Substitutions in a minibinder against a bacterial transglycosylase SLT domain protein

A tryptophan on one of the target's helices stood out at the binding site, in a patch shared with a second tryptophan, a tyrosine and two alanines and bordered by charged residues. The target was a bacterial transglycosylase SLT domain protein, and the binder was a helical minibinder of 78 residues. Every structure and every effect on binding was computed, and none was measured.

Target sequence: MGRLPQFAALAAFAFLALAPTGAQACWEEAAKRYGISADLLYAIARVESNLNPLAVNRSHVRRTGSYDIGLMQINSGHLRTLSRHGIREADLFEPCTNIHVGAWLLADSFSRRGATWDAVGAYNAACSQLRGQDCAEARAKYAWRVYRQLPRQRGPRSSSQTVSTVATPGLMSARVSP

Starting binder sequence: SIQDDIDFLPFKLNMMKDEYKELKSELKEDPGDKEAKEDLKELLKEVKKNKKKLRKLLEEAGSEDAEEIMSQFDDIKD

Predicted structure:
Amino acid sequence: MGRLPQFAALAAFAFLALAPTGAQACWEEAAKRYGISADLLYAIARVESNLNPLAVNRSHVRRTGSYDIGLMQINSGHLRTLSRHGIREADLFEPCTNIHVGAWLLADSFSRRGATWDAVGAYNAACSQLRGQDCAEARAKYAWRVYRQLPRQRGPRSSSQTVSTVATPGLMSARVSP
Amino acid sequence: SIQDDIDFLPFKLNMMKDEYKELKSELKEDPGDKEAKEDLKELLKEVKKNKKKLRKLLEEAGSEDAEEIMSQFDDIKD
């Protein structure tokens, strides 16, 4: 009698939306911190590591003397700078730390080149040896791979690809326990 | 595939349009900038090459939208 009406009412209501997991919250937090679209950061991680936080790429070590680490494939050449911010190599296997460092590096590229697809291309194609149109080609190919990972948009593709542009904040110590 | 190239080349040409606008702005501020002049000359040469490639691919694919697609890049010029 009182049990049936009460239980029927309780069973019918929808529960609150599930809270995002720690990894999902990190995309939004890094996006806010560095003024970079969360979709763009996620697309880069898809291209760089297929979302594998344990990814390590040593395929170019003989050519470059460096390797790439984690979700956003942070190049080991950054480790000296990162150590001054209290971030060690082992920390780059933590998803949130890696995402924040990747967002910081991309924001730095945007501050130097504008918030453009060339700046996205520069995240991967530093062009230390490539010059001119060979550099432009490498950057265009990488940017295209990232672009294809973005959610499909209903409106026309913007011919002016102005992503979020904000002042680049200083790198945070973004260590977060699993 | 031919469709992947048809999708890529407009994206690449849009990136080249952004570079074009930047170089035009630099030359407006400093018309005597020899490096920017040379970069613009090389950019326009590459734009022409990529537009020709895109048009050829669109014709090979039988695209009904070829003229509309190509018109997006008419404003990249000397």

At the start, binder helix 1 laid D7, F8, F11 and M15 against the patch around target W144 and W117, while binder K12 formed a salt bridge with target E137. Binder E42 and E46, on helix 2, rested against target Q133. Each candidate was made from the reference, the best design so far, and compared with it. All substitutions were in the binder.

Candidate 1. F to D at position 11 and E to Q at position 19, both in helix 1, were predicted to destabilize the complex severely. No reliable pose emerged. F11 had nestled among target W117, A143, W144 and Y147, whereas E19 had only grazed Q133. Putting a short, charged side chain among those nonpolar groups was the likelier cause.

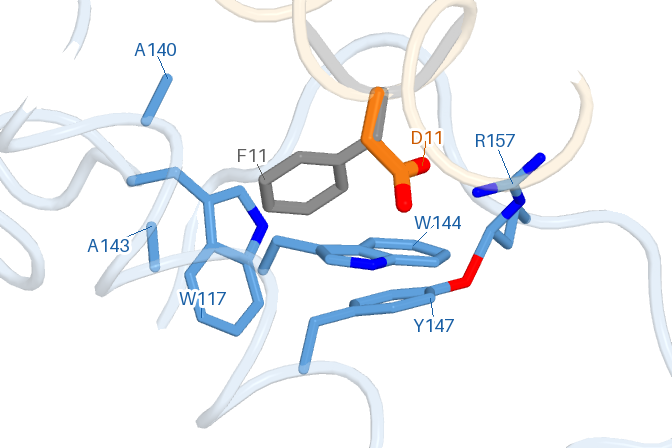
F to D at position 11, overlaid on the earlier pose near target W117, W144 and Y147, with the old side chain gray, the new one orange and target residues blue. The close-ups each come from a single predicted structure, whose polar contacts are dashed; the text goes by what most predictions agree on, which may be fewer bonds.

Candidate 2. With F to Y at position 8 and P to V at position 10, both in helix 1, computed binding went up. F8 had lain against target A140, K141 and W144. Y8 kept the W144 contact and added a hydrogen bond to E137, as its hydroxyl allowed. Position 10 had no steady contact either way, though removing proline may have steadied the helix. The pose shifted, and binder loop residue D65 gained a salt bridge with target R157. This candidate became the reference.

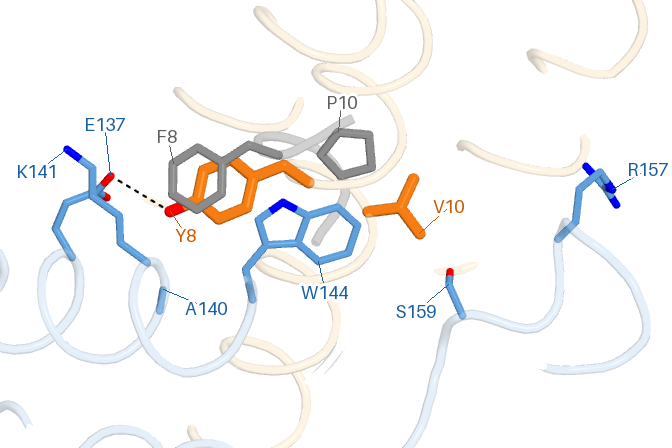
F to Y at position 8 and P to V at position 10, with target E137, K141 and W144.

Candidate 3. N to H at position 14, M to W at position 15 and D to E at position 18 sent computed binding sharply down. Placement became uncertain. Of these helix 1 residues, N14 had hydrogen-bonded to the backbone of target S159, D18 had brushed Q161, and M15 had fitted against W117, D118, A140 and A143. A rigid indole may have been too bulky for the space that flexible methionine filled.

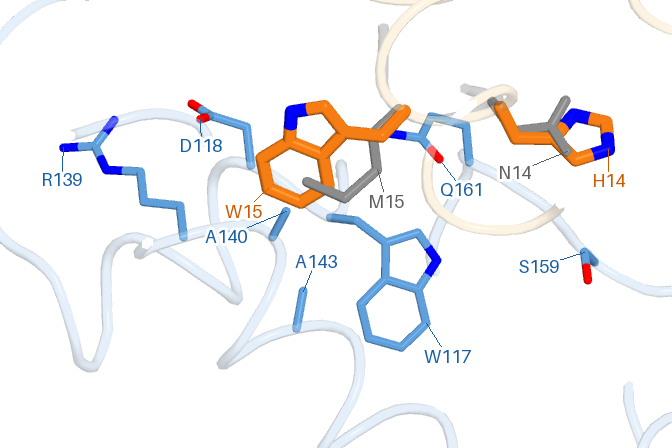
M to W at position 15 and N to H at position 14, with target W117, D118, A140 and S159.

Candidate 4. F to A at position 11 and D to E at position 65 were predicted to destabilize the complex greatly. The binder had no dependable pose. Glutamate retained the charge that had paired with target R157, so losing the ring from the aromatic patch seemed the larger disturbance.

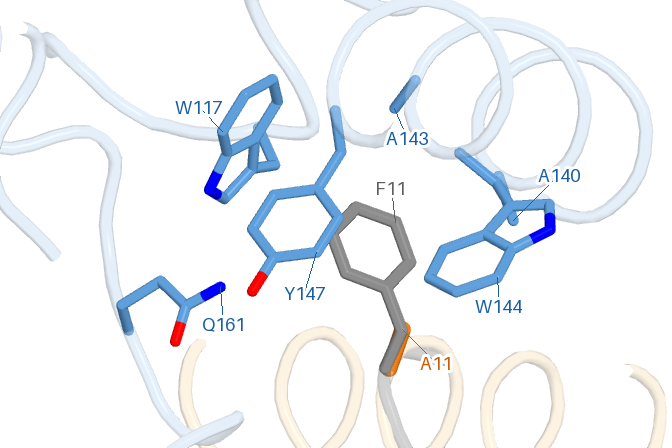
F to A at position 11, overlaid on the earlier pose near target W117, W144 and Y147.

Candidate 5. D to H at position 18 and D to Y at position 65 left computed binding about level. In a shifted pose, H18 leaned on target T116, while Y65 lost the R157 salt bridge and found no steady partner. Either the bridge mattered little or the new contact offset it.

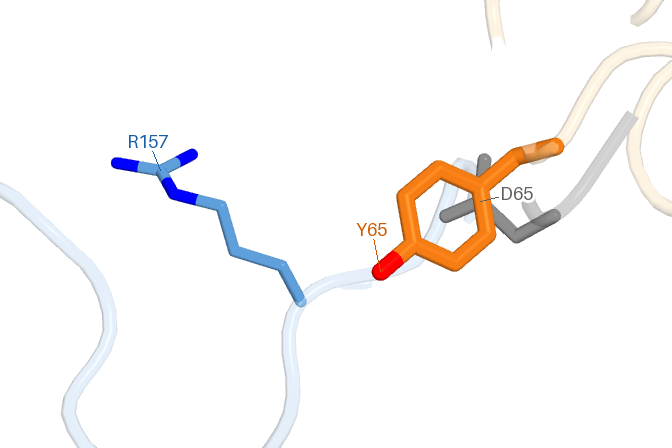
D to Y at position 65, with target R157.

Candidate 6. After D to T at position 4, Y to F at position 8 and F to M at position 11, computed binding fell steeply. No pose could be trusted. D4, early in helix 1, had only skimmed target W144. F8 lacked the hydroxyl for E137 but had served in the starting design, which pointed suspicion at M11, nonpolar yet without a flat aromatic face.

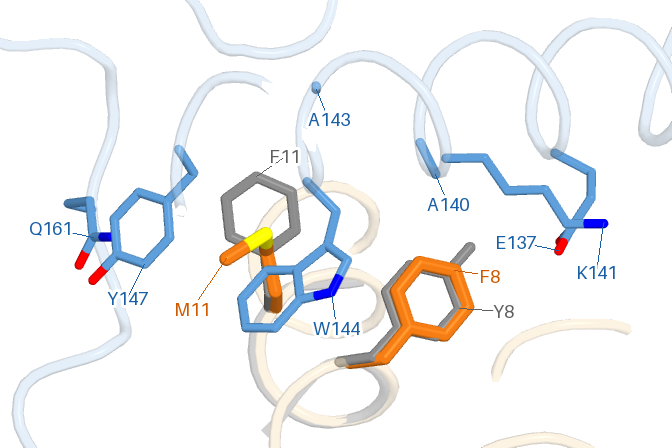
F to M at position 11 and Y to F at position 8, overlaid on the earlier pose near target E137, W144 and Y147.

Candidate 7. N to H at position 14, D to N at position 18 and I to A at position 69 had little predicted effect on stability. The pose moved. H14 traded the S159 hydrogen bond for faint contacts with target V166, A167 and T168, and N18 had no steady partner. Position 69, in helix 3, went from brushing R157 to brushing V163, and binder D65 lost its salt bridge. These polar contacts appeared replaceable.

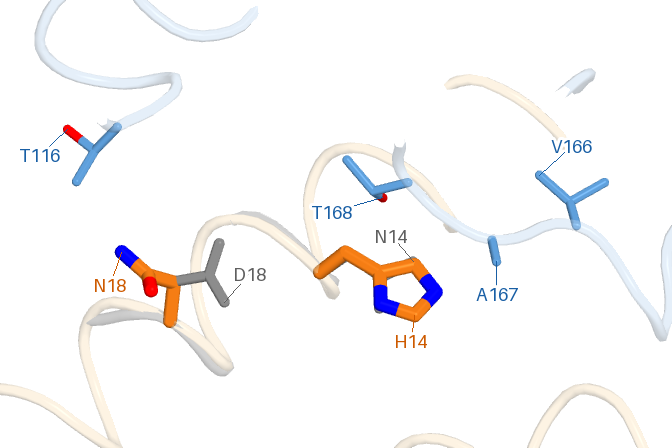
N to H at position 14 and D to N at position 18, with the old binder overlaid on the new pose near target T116 and V166.

Candidate 8. With N to A at position 14 and M to Y at position 16, both in helix 1, computed binding went down. Alanine could not make the side-chain hydrogen bond to target S159 and only grazed M172, while position 16 moved from the edge of Q133 to that of E137. As the pose shifted, binder K12 gained contact with target A140 and binder D65 lost its salt bridge. Candidate 7 had tolerated similar losses, so they did not fully explain the decline.

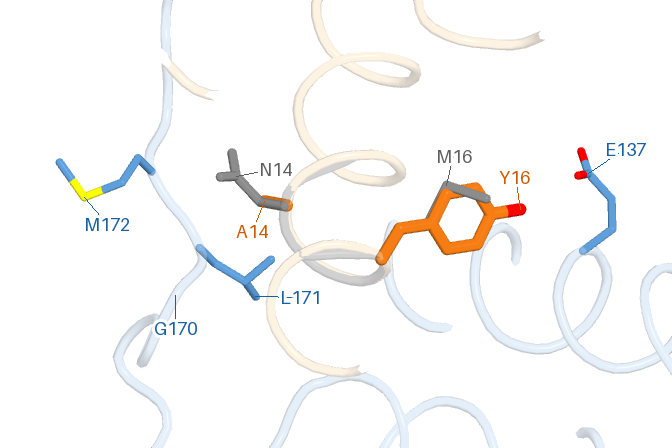
N to A at position 14 and M to Y at position 16, with the old binder overlaid on the new pose near target E137 and M172.

Candidate 9. Y to T at position 8 and F to W at position 11 were predicted to destabilize the complex strongly. No credible pose remained. Threonine probably could not cover target W144 or reach E137, and tryptophan, although aromatic, may have overfilled the space F11 had occupied.

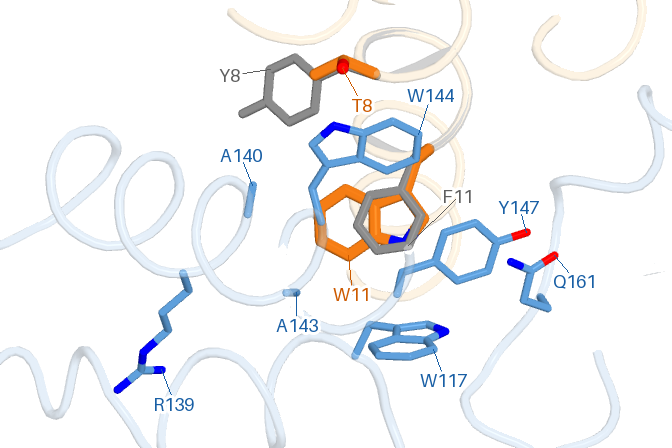
F to W at position 11 and Y to T at position 8, overlaid on the earlier pose near target W117, W144 and Y147.

Candidate 10. D to V at position 18, E to S at position 19 and R to K at position 55 were together predicted to stabilize the complex. V18 lightly touched target T116 as well as Q161. Position 19 and position 55, in helix 2, had no steady contacts before or after, so the interface offered little explanation. All three substitutions entered the reference.

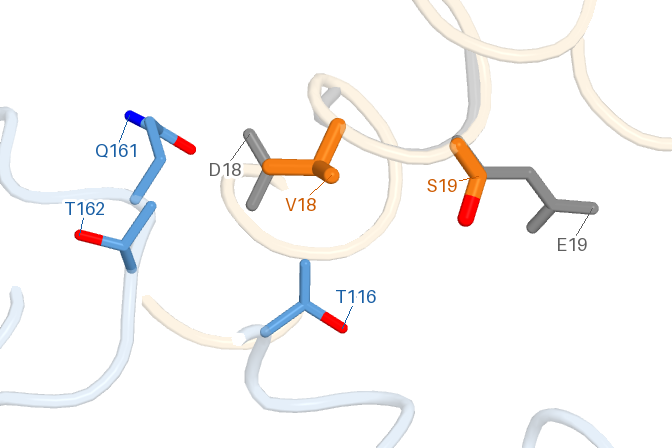
D to V at position 18 and E to S at position 19, with target T116 and Q161.

Candidate 11. Y to S at position 8 and E to Q at position 46 drove computed binding far down. The pose was unresolved. Y8 had lain against target K141 and W144 and hydrogen-bonded to E137, while E46 had met Q133. Serine kept a hydroxyl but presumably lacked the ring's reach and surface.

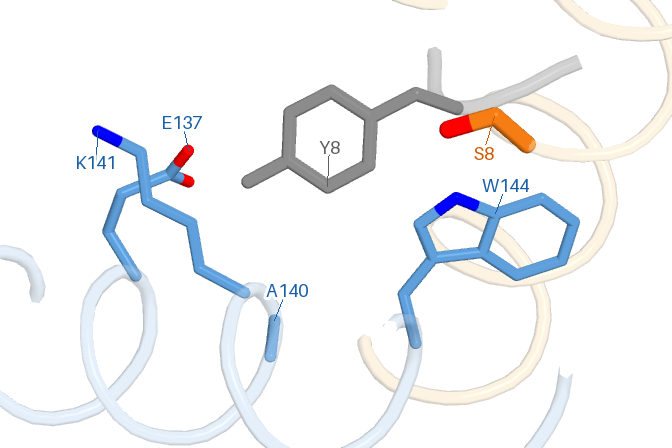
Y to S at position 8, with target E137, K141 and W144.

Candidate 12. Y to K at position 8 and I to D at position 69 were predicted to destabilize the complex substantially. K8 still lay against target W144 but lost the K141 contact and did not pair with E137, despite their opposite charges. D69 lost the light touch on R157. A flexible, charged chain seemed a poor stand-in for the ring.

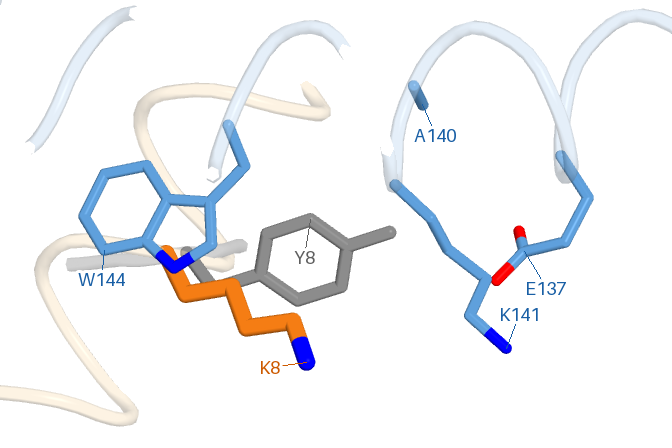
Y to K at position 8, with target E137, K141 and W144.

Candidate 13. With D to N at position 7, F to V at position 11 and D to N at position 65, computed binding dropped heavily. The binder could not be placed reliably. D7 had rested on target W144, and D65 by now only brushed R157. Valine was probably too short to span the aromatic patch, where F11 had also reached P156.

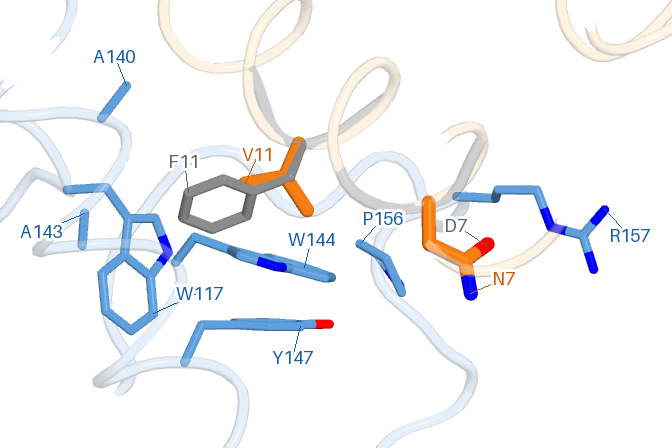
F to V at position 11 and D to N at position 7, overlaid on the earlier pose near target W117, W144 and P156.

Candidate 14. M to W at position 15 and E to A at position 46 brought a large fall in computed binding. There was no trustworthy pose. Alanine shortened the side chain facing target Q133, but the substitution shared with candidate 3 again suggested crowding beside A140 and A143.

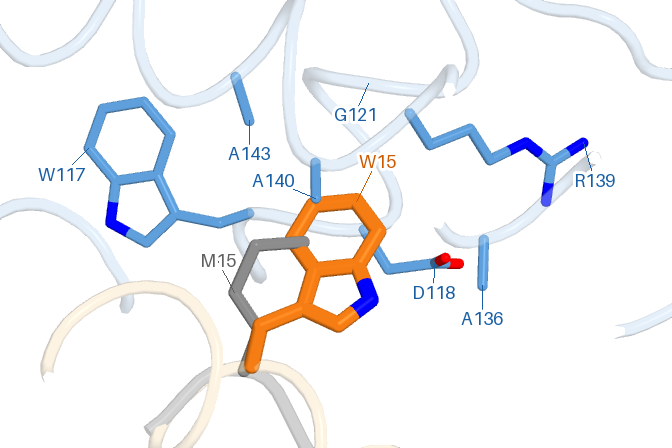
M to W at position 15, with target W117, D118, A140 and A143.

Candidate 15. V to D at position 18 and E to Q at position 26 left predicted stability essentially unchanged. D18 gave up the faint contacts with target T116 and Q161, and position 26, farther along helix 1, had none either way. This cast doubt on valine as the source of the gain in candidate 10.

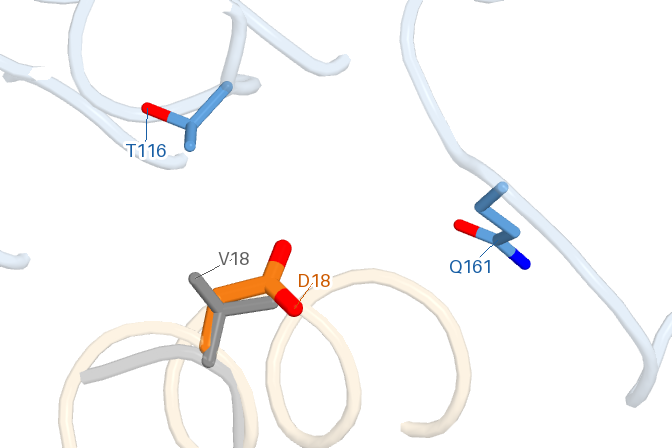
V to D at position 18, with target T116 and Q161.

Candidate 16. V to K at position 18, E to A at position 29 and Q to N at position 72 lowered computed binding. The pose shifted, with K18 settling against target T116 and binder K12 against A140. Position 29, in helix 1, stayed out of contact. In helix 3, N72 lost the hydrogen bond Q72 had made to the backbone of target R157, perhaps because it was one methylene shorter.

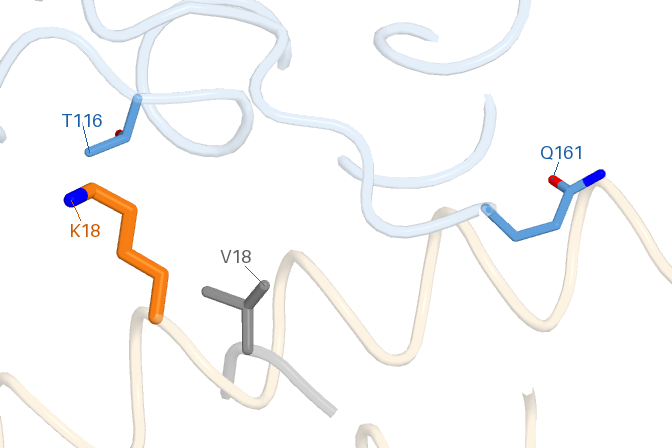
V to K at position 18, with target T116 and Q161.

Candidate 17. M to Q at position 16 and E to S at position 46 raised computed binding. Q16 lightly touched target Q133, where M16 had no steady contact, and S46 kept the contact E46 had made there. Neutral polar groups may have suited that glutamine, though neither substitution was tested alone. This candidate became the reference.

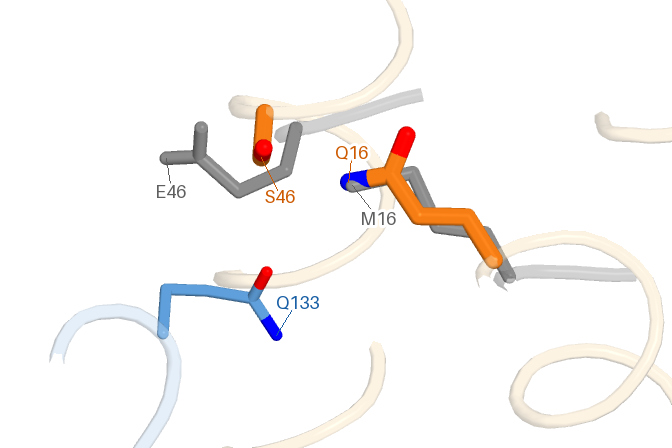
E to S at position 46 and M to Q at position 16, with target Q133.

Candidate 18. Y to N at position 8 and L to I at position 43 were predicted to destabilize the complex severely. No convincing pose was found. L43, in helix 2, had only skimmed target Q133. Y8 had still covered W144, though without its E137 hydrogen bond, so losing the ring was the more plausible cause.

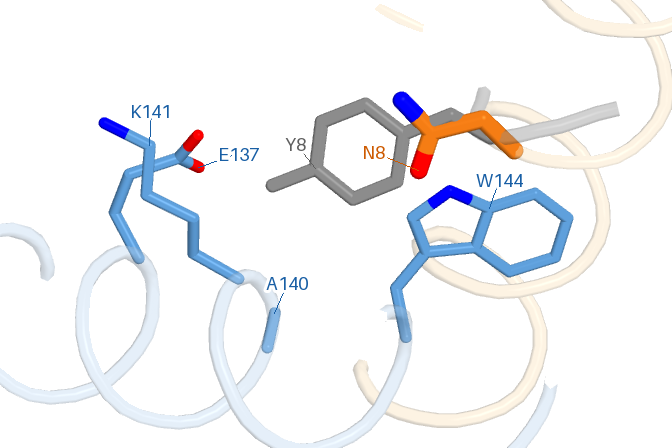
Y to N at position 8, with target E137, K141 and W144.

Candidate 17 was the best design overall, combining the substitutions of candidates 2, 10 and 17. Its interface was modelled with confidence, and its computed binding was far above that of the start.

Final binder sequence: SIQDDIDYLVFKLNMQKVSYKELKSELKEDPGDKEAKEDLKELLKSVKKNKKKLKKLLEEAGSEDAEEIMSQFDDIKD

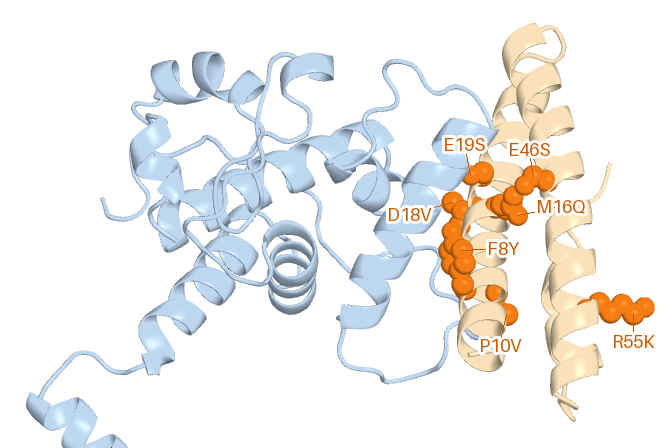
The final complex, with the target pale blue, the binder pale orange and side chains that differ from the start as orange spheres.

The predictions favored an interface carried by three residues on binder helix 1: an aromatic ring at position 8 against target W144, phenylalanine at 11 among W117, A143, W144 and Y147, and methionine at 15 beside W117, D118, A140 and A143. Every candidate with T, S, K or N at 8, D, A, M, W or V at 11, or W at 15 lost much computed binding. These substitutions looked best avoided, although each came with other changes.

Around that core, the favored design paired binder K12 with target E137, set D7 and V10 against P156, and placed a small polar S46 against Q133. Binder N14 and Q72 hydrogen-bonded to the backbone of target P156 and R157, respectively, and D65 formed a salt bridge with R157. Positions 14, 18 and 65 accepted some changes with little predicted cost, so the rim appeared more forgiving than the core.